User: What is the target, and where does the binder sit?

Expert: The target is the zinc uptake regulation protein ZUR from Bacteroidia, possibly just one domain of it. The site combines a helical surface rich in arginine with neighboring strands and loops.

User: The target sequence is: MVAKINEITSLLKDKGLNVTEIRRQLVALLWTPGSALTQKEIEEALEQELGSVDRVTLYRNLRLLMEKQVIHQIPMDAQTVKYKLAGAHKKVDHPHFHCSHCDKLLCMPQVKIEENMLPGGFVIQSSHLIIEGVCDLCNIPQKPEEPLKD

The starting design, a 91-residue minibinder, is: SAKAKLRAILEDFLKNLANKKLKRFLRDEFLEAIDEISDDDDDDIEFLAEFMLSNVKFSLAASAKISKRDAEAYATFKSAINELMAELRRR

Folding the sequences together gives this model.
């Protein structure tokens, strides 16, 4: 799809990054809303698209894209870290919702943690919040018949 | 060599670390990555050392509780990585 490629190219240029094939493919893997991938999933997908990919080269690009706030690193639990597109939010300090049914990782910038929610004298320097549950699309009661789409 | 030192640091960390999922992650991602670097590519070794440390730090910060064994293993790992990076930066 040419429009997706053009949007990715524009994003990279807007962040002051040279447009390389590895960077374009990295961003493309994460382009779909709710998409979030582990480092291993990214490695496997890039090898499929580009052939052999040097791991240090991949890691340097992950770090650069994080530094330029194109992608975020999200700690899902103690040993599972995923990368996702940063979108309009430059920091990862807003909550994310992980759907246990479809595995999407959705931004929830409308959910805010404010200092007035904490005891007096507490100051927030950063926050990392993952909400686990079932998203609206997956929380639809099963219907006897579904309309056909043509 | 720097590559050999980094590999030894990671192997020692893996030996002392109790957290099985973190062990698997580090083994699967970083042992092979170290072996892929040329012996004389100190810039890539320094980068990988820092990238490994950052990933371990990030993973442990996400843990609800860190065992005493794993905290001690991490302290040794962090110290060894920082020493290696300081050595490489002096060149």
């Amino acid at each position: 799809m040419v429009a997706k490629i053009n949007e990715i190219t524009s994003l990279l240029k807007d962040k002051g990054l040279n447009v390389t094939e590895i960077r374009r493919q990295l961003v493309a893997l994460l382009w779909t809303p709710g998409s979030a991938l582990t480092q291993k999933e990214i490695e496997e997908a890039l090898e499929q698209e580009l052939g052999s990919v040097d791991r240090v080269t991949l890691y340097r690009n992950l770090r650069l894209l994080m530094e330029k706030q194109v992608i975020h690193q999200i700690p899902m639990d103690a040993q599972t870290v995923k990368y996702k597109l940063a979108g309009a939010h430059k920091k990862v300090d807003h909550p994310h919702f992980h759907c246990s049914h479809c595995d999407k990782l959705l931004c929830m910038p409308q959910v805010k943690i404010e200092e007035n929610m904490l005891p007096g004298g507490f100051v927030i320097q950063s926050s990392h919040l993952i909400i686990e549950g079932v998203c609206d699309l997956c929380n639809i009661p099963q219907k006897p018949e579904e309309p056909l789409k043509d | 060599s720097a590559k050999a030192k980094l590999r030894a640091i990671l192997e020692d960390f893996l030996k002392n670390l109790a957290n099985k999922k973190l062990k698997r992650f580090l083994r699967d991602e970083f042992l092979e990555a170290i072996d892929e670097i040329s012996d004389d590519d100190d810039d890539d070794i320094e980068f990988l050392a820092e990238f490994m440390l950052s990933n371990v730090k990030f993973s442990l910060a996400a843990s609800a509780k860190i065992s005493k064994r794993d905290a001690e293993a991490y302290a040794t790992f962090k110290s060894a990585i920082n020493e290696l990076m300081a050595e490489l930066r002096r060149r």

Expert: None of these binders has been made or tested, so all structures and outcomes are predictions. Each mutant is compared with the parent sequence, meaning the best design so far, and every mutation is in the binder.

User: Does combining Glu32→Gln, Glu36→Ser, Phe51→His and Leu60→Met reduce affinity for the target?

Expert: Yes, predicted affinity falls sharply. Glu32 and Glu36, on the binder's second helix, both lose salt bridges to target Arg55, although Ser36 gains a hydrogen bond to target Asp54. His51 still rests against target Tyr59, and position 60 makes no lasting contact. The lost charge pairing is a plausible cause, but it isn't isolated.

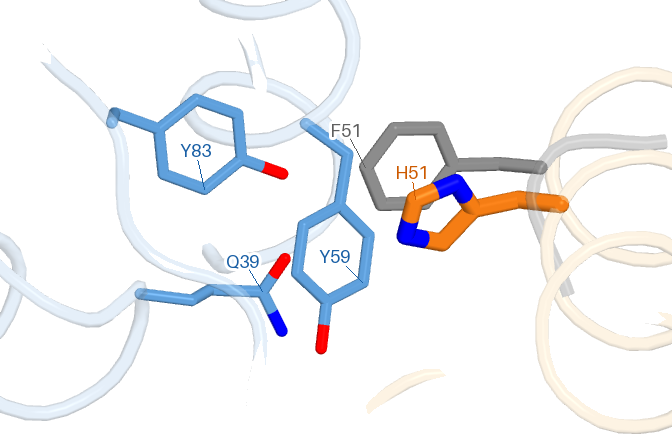
Phe51→His near target Gln39, Tyr59 and Tyr83, with the old side chain gray, the new one orange and target residues blue. Dashes in these pictures mark polar contacts in a single prediction; a bond that most other predictions lack is treated as absent in the text.

User: How does a mutant with Phe47→Thr, Glu50→Leu, Ala62→Ile and Ser63→Val compare with the parent sequence?

Expert: It is predicted to do far worse, with no reliable binding arrangement. In the parent, Phe47 on the third helix lies against target Val56, Tyr59, Arg60 and Arg63, while Glu50 pairs with that last arginine. Threonine is probably too small to replace the ring, and leucine cannot form a salt bridge. Binder Ala62 and Ser63 only graze the target.

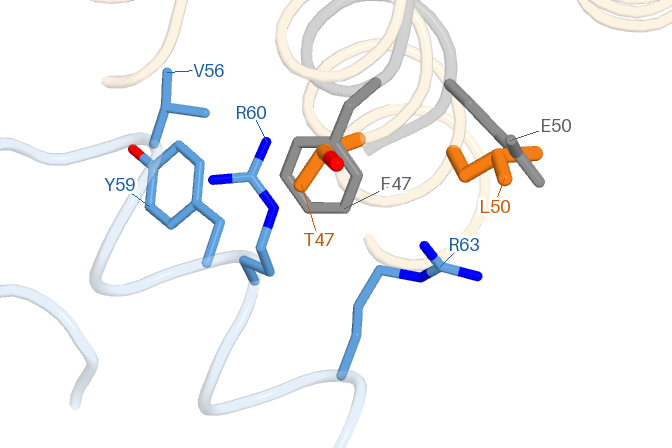
Phe47→Thr and Glu50→Leu with target Val56, Tyr59, Arg60 and Arg63.

User: Is the Ala18→Glu mutant predicted to bind more strongly?

Expert: No, predicted binding is comparable, and the parent stays. Neither side chain at this loop position holds a contact with the target.

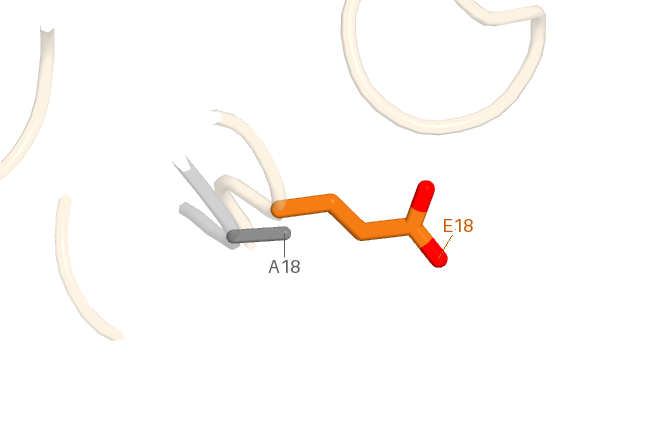
Ala18→Glu, with no target residue close enough to draw.

User: Do Glu29→Tyr, Phe47→Gln, Phe58→Asn and Ser59→Tyr together weaken binding?

Expert: Yes, the prediction is much poorer, and the binder's placement becomes uncertain. In the parent, Glu29 hydrogen-bonds to target Gln39 and Tyr59, and Phe58 covers target Gln73, Ile74, Pro75 and Val81. Making both phenylalanines polar probably sacrifices nonpolar packing, though either new tyrosine could also interfere.

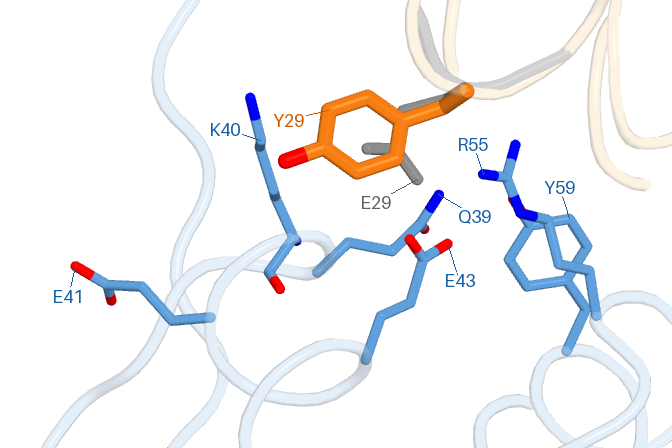
Glu29→Tyr overlaid on the parent's pose, near target Gln39, Glu43, Arg55 and Tyr59.

User: Evaluate Asp28→Leu, Glu29→Thr, Phe47→Tyr and Phe51→Leu against the parent sequence.

Expert: This mutant is expected to underperform badly, and no trustworthy complex emerges. The parent's Asp28 has a backbone hydrogen bond with target Arg55, and the other three residues all touch target Tyr59. Reshaping so much around one ring may spoil the fit.

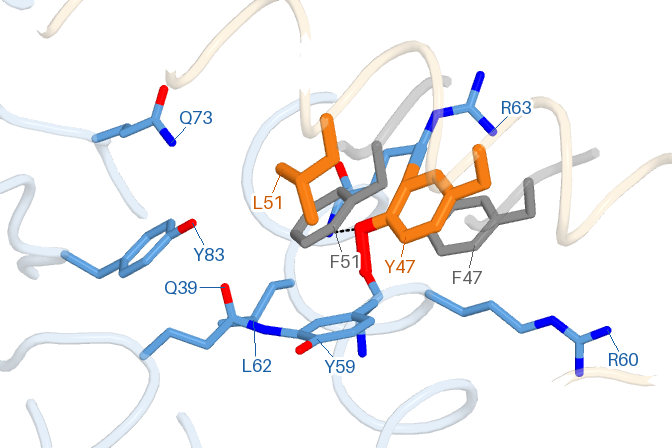
Phe47→Tyr and Phe51→Leu near target Tyr59, Arg60 and Arg63.

User: Is Ala62→Leu predicted to tighten binding?

Expert: No, binding is predicted to weaken. Alanine, late in the third helix, just brushes target Pro75 and Ala78. Leucine packs against both, but binder Phe58 loses contact with target Gln73. The extra bulk may nudge the helix out of place.

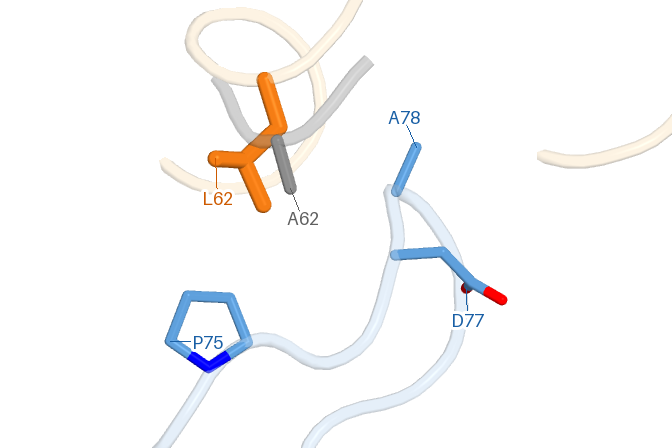
Ala62→Leu beside target Pro75, Asp77 and Ala78.

User: Does affinity drop with Phe25→Tyr, Asp28→Trp, Phe47→Tyr and Glu50→Arg?

Expert: Yes, predicted affinity drops steeply, and the binding mode is unresolved. Arg50 puts a positive charge where glutamate paired with target Arg63, so repulsion is plausible. Trp28 adds bulk near target Arg55, Tyr47 adds a hydroxyl to a well-packed ring, and Tyr25 replaces a residue that skims target Gln39. Their effects can't be separated.

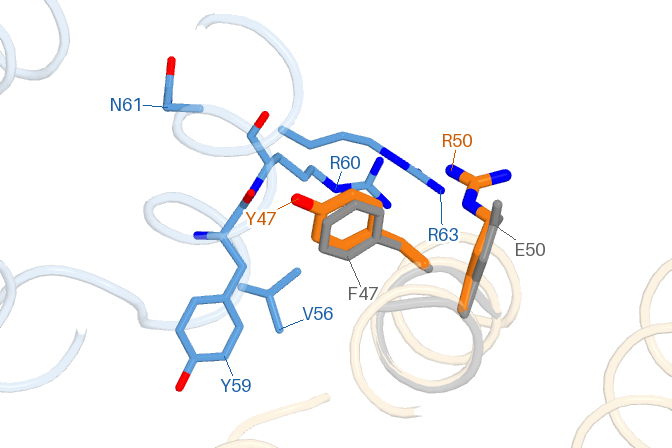
Phe47→Tyr and Glu50→Arg overlaid on the parent's pose, near target Tyr59, Arg60 and Arg63.

User: How does Leu48→Tyr measure up to the parent sequence?

Expert: It is predicted to fall far short, with no dependable docking position. Leu48, on the third helix, sits against target Tyr59. This mutation alone is enough to upset the model, suggesting little room for a larger ring with a polar tip.

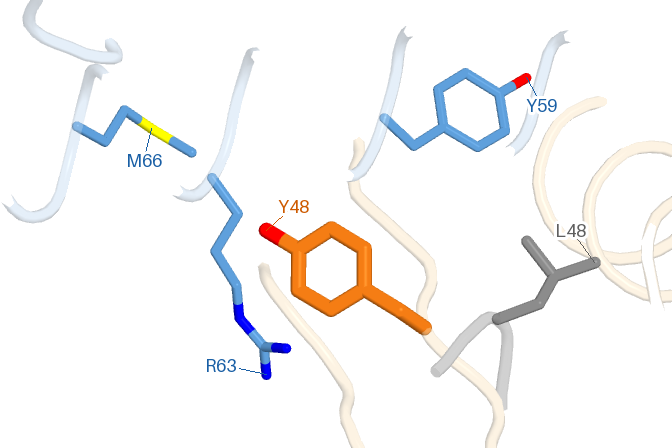
Leu48→Tyr overlaid on the parent's pose, near target Tyr59, Arg63 and Met66.

User: Is a mutant carrying Glu29→Gln, Phe30→Gly, Glu36→Trp and Asp44→Tyr expected to bind more strongly?

Expert: No, it is expected to bind far more weakly, and its orientation is uncertain. Glu36 and Asp44 form the parent's salt bridges to target Arg55 and Arg60, which neutral aromatics cannot reproduce. Glycine also removes Phe30's ring from target Tyr59 and may loosen the second helix. Any effect of Gln29 is hidden among these changes.

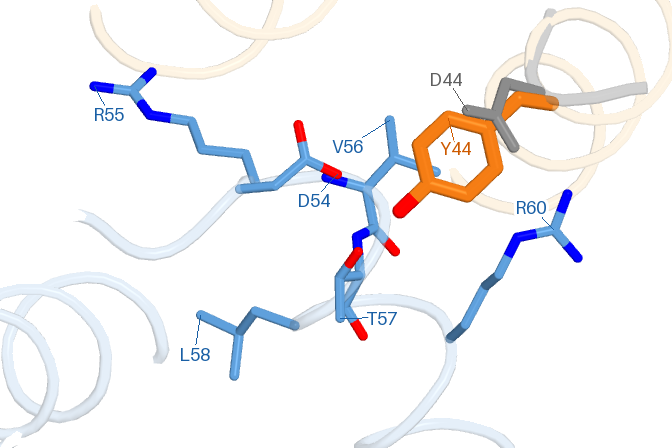
Asp44→Tyr overlaid on the parent's pose, near target Asp54, Val56 and Arg60.

User: Does Glu29→Met reduce the binder's affinity?

Expert: No, predicted affinity increases, and this mutant becomes the parent sequence. Glutamate hydrogen-bonds to target Gln39 and Tyr59 but lies near the like charge of target Glu43. Methionine packs against Gln39 and Tyr59 instead, keeping a backbone hydrogen bond with Tyr59 while losing one with Arg55. Binder Phe51 also reaches target Arg63.

Flexible nonpolar packing without the repulsion probably explains the gain. Tyrosine, threonine and glutamine remove the charge too, but they came with other mutations, so their own effects are unknown.

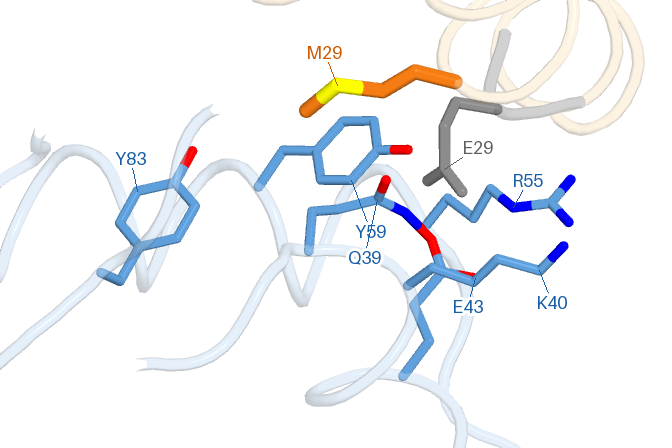
Glu29→Met among target Gln39, Glu43, Arg55 and Tyr59.

User: Evaluate Asp28→Asn, Glu32→Met, Phe47→Tyr and Phe51→Met against the new parent.

Expert: The mutant is predicted to be much worse, with no convincing bound arrangement. Asp28 has only a marginal contact in this parent, but Met32 cannot keep the salt bridge to target Arg55. Positions 47 and 51 again change the rings beside target Tyr59 and Arg63. Every mutant replacing Phe47 has lost a clear placement, though none changes it alone.

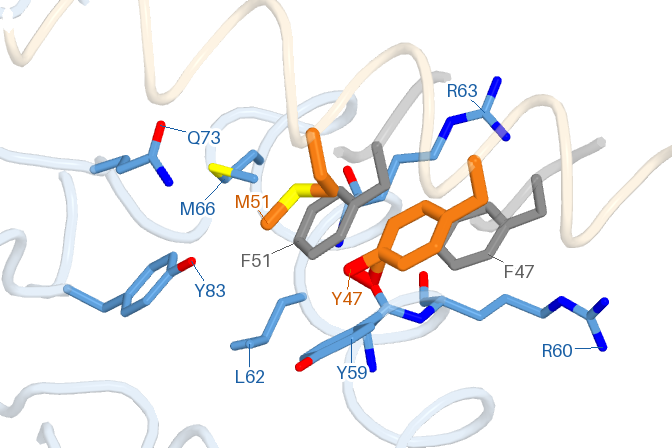
Phe47→Tyr and Phe51→Met near target Tyr59, Arg60 and Arg63.

User: Is Leu26→Phe predicted to strengthen binding?

Expert: No, the model points to weaker binding. Neither residue at this second-helix position stays in touch with the target, yet binder Phe30 loses contact with target Tyr59, and binder Phe51 with target Arg63. The larger ring may disturb the binder's internal packing and shift those side chains.

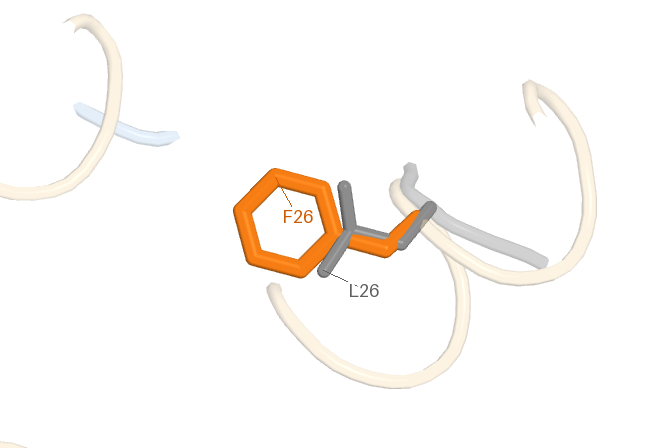
Leu26→Phe, with no target residue within drawing range.

User: Do Lys21→Thr, Glu32→Leu, Phe51→Met and Ala61→Met lower affinity?

Expert: Yes, computed affinity is far lower. Thr21 still meets target Gln79, and position 61 stays off the interface. Leu32 touches target Arg55 without a salt bridge, and Met51 keeps target Tyr59 but not Arg63. Binder Leu48 gains target Val56, but Phe30 leaves target Tyr59, and binder Asn55 and Phe58 both leave target Gln73. The fit seems to loosen across the site.

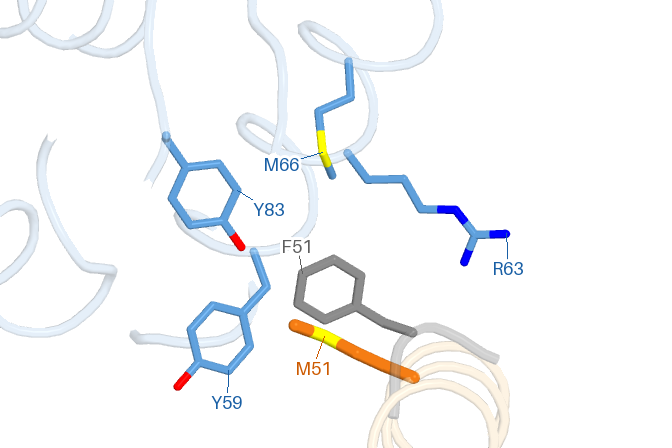
Phe51→Met near target Tyr59, Arg63, Met66 and Tyr83.

User: How do Phe30→Tyr, Glu32→Val, Ala61→Leu and Ser63→Thr fare against the parent sequence?

Expert: Together they are predicted to underperform it. Tyr30 keeps the contact with target Tyr59, Leu61 makes no regular contact, and Thr63 grazes target Ala78 as serine did. The clearest change is that Val32 rests on target Arg55 with no charge to pair with it. That is the likeliest cause, although Glu32 is never replaced alone.

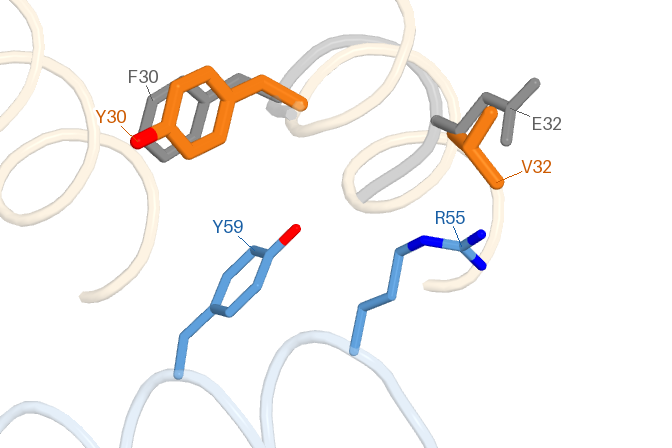
Glu32→Val and Phe30→Tyr beside target Arg55 and Tyr59.

User: Is the mutant with Phe25→Tyr, Asn55→Gln, Lys57→Gly and Phe58→Leu predicted to bind more strongly?

Expert: Yes, it is predicted to bind more strongly, and all four mutations pass into the parent sequence. Tyr25 settles against target Gln79, which phenylalanine only brushed. Gln55 preserves the hydrogen bond to target Gln73, and position 57 remains out of contact. Leu58 gives up target Ile74 but keeps Gln73, Pro75 and Val81, while binder Ala62 gains target Asp77. The binder may sit better against these strands and loops, but no single mutation can take the credit.

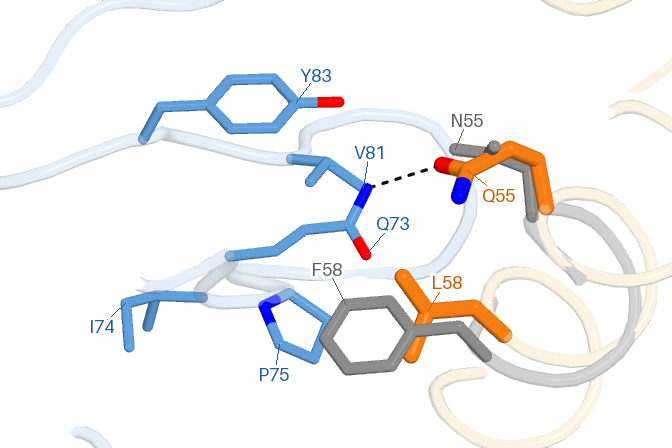
Phe58→Leu and Asn55→Gln against target Gln73, Ile74, Pro75 and Val81.

User: Does adding Lys23→Arg, Asp44→Asn, Ser63→Met and Leu88→Ile reduce affinity?

Expert: No, predicted affinity holds about steady, and the parent is kept. Asn44 still lies on target Val56, with a hydrogen bond replacing the salt bridge to target Arg60. Met63 makes fuller contact with target Ala78, while positions 23 and 88 don't engage the target. Either the charge at 44 is dispensable or the other changes offset its loss.

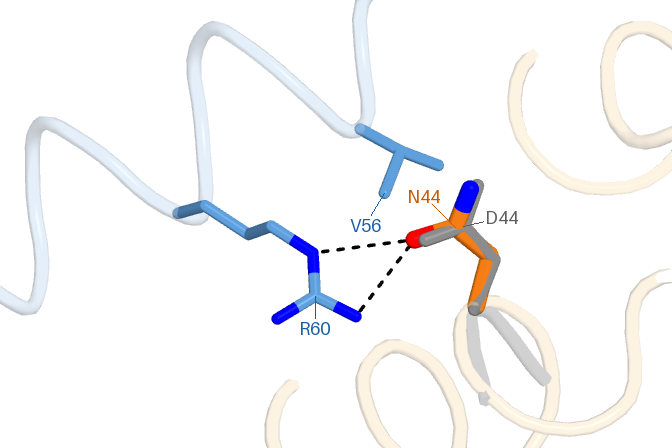
Asp44→Asn next to target Val56 and Arg60.

User: Evaluate Phe51→Val against the parent sequence.

Expert: It is predicted to do worse. Phenylalanine packs against target Tyr59, whereas the short valine hardly reaches Tyr59 or Arg63. Binder Gln55 also loses its hydrogen bond to target Gln73. The large ring seems to fill this space best, consistent with the poor results of mutants carrying histidine, leucine or methionine here.

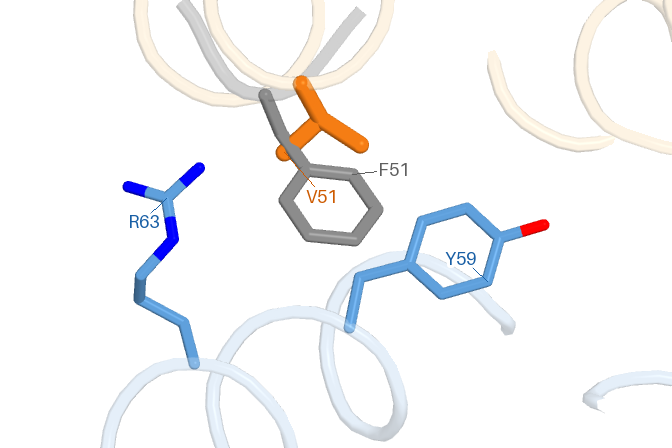
Phe51→Val beside target Tyr59 and Arg63.

User: Which design comes out best overall?

Expert: The one carrying Glu29→Met plus Phe25→Tyr, Asn55→Gln, Lys57→Gly and Phe58→Leu. It is predicted to bind better than the start, with a confidently modelled interface.

Its sequence is: SAKAKLRAILEDFLKNLANKKLKRYLRDMFLEAIDEISDDDDDDIEFLAEFMLSQVGLSLAASAKISKRDAEAYATFKSAINELMAELRRR

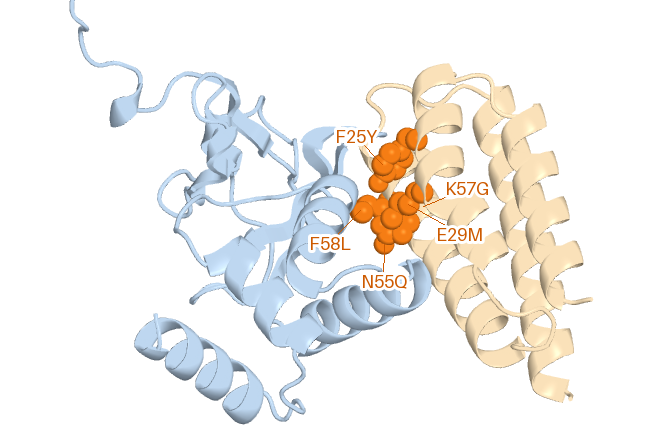
The final complex, with the target pale blue, the binder pale orange and side chains that differ from the start as orange spheres.

User: What does this target want from a binder?

Expert: The predictions favor a close-fitting nonpolar cluster around target Tyr59, made of binder Met29, Phe30, Phe47, Leu48 and Phe51. Single mutations support methionine over glutamate at 29, leucine over tyrosine at 48 and phenylalanine over valine at 51.

Around that cluster, they favor acids facing the target's arginines: Glu32 at Arg55, Glu50 at Arg63 and Asp44 at Arg60, where asparagine may also serve. Along the target's strands and loops, they favor an amide at binder position 55, a nonpolar residue at 58, a small one at 62, and Tyr25 against target Gln79. Apart from position 62, these preferences rest on combined mutations.

The predictions argue against an acid near target Glu43, a positive charge facing target Arg63, replacing binder Phe47, and added bulk at binder positions 26, 48 or 62.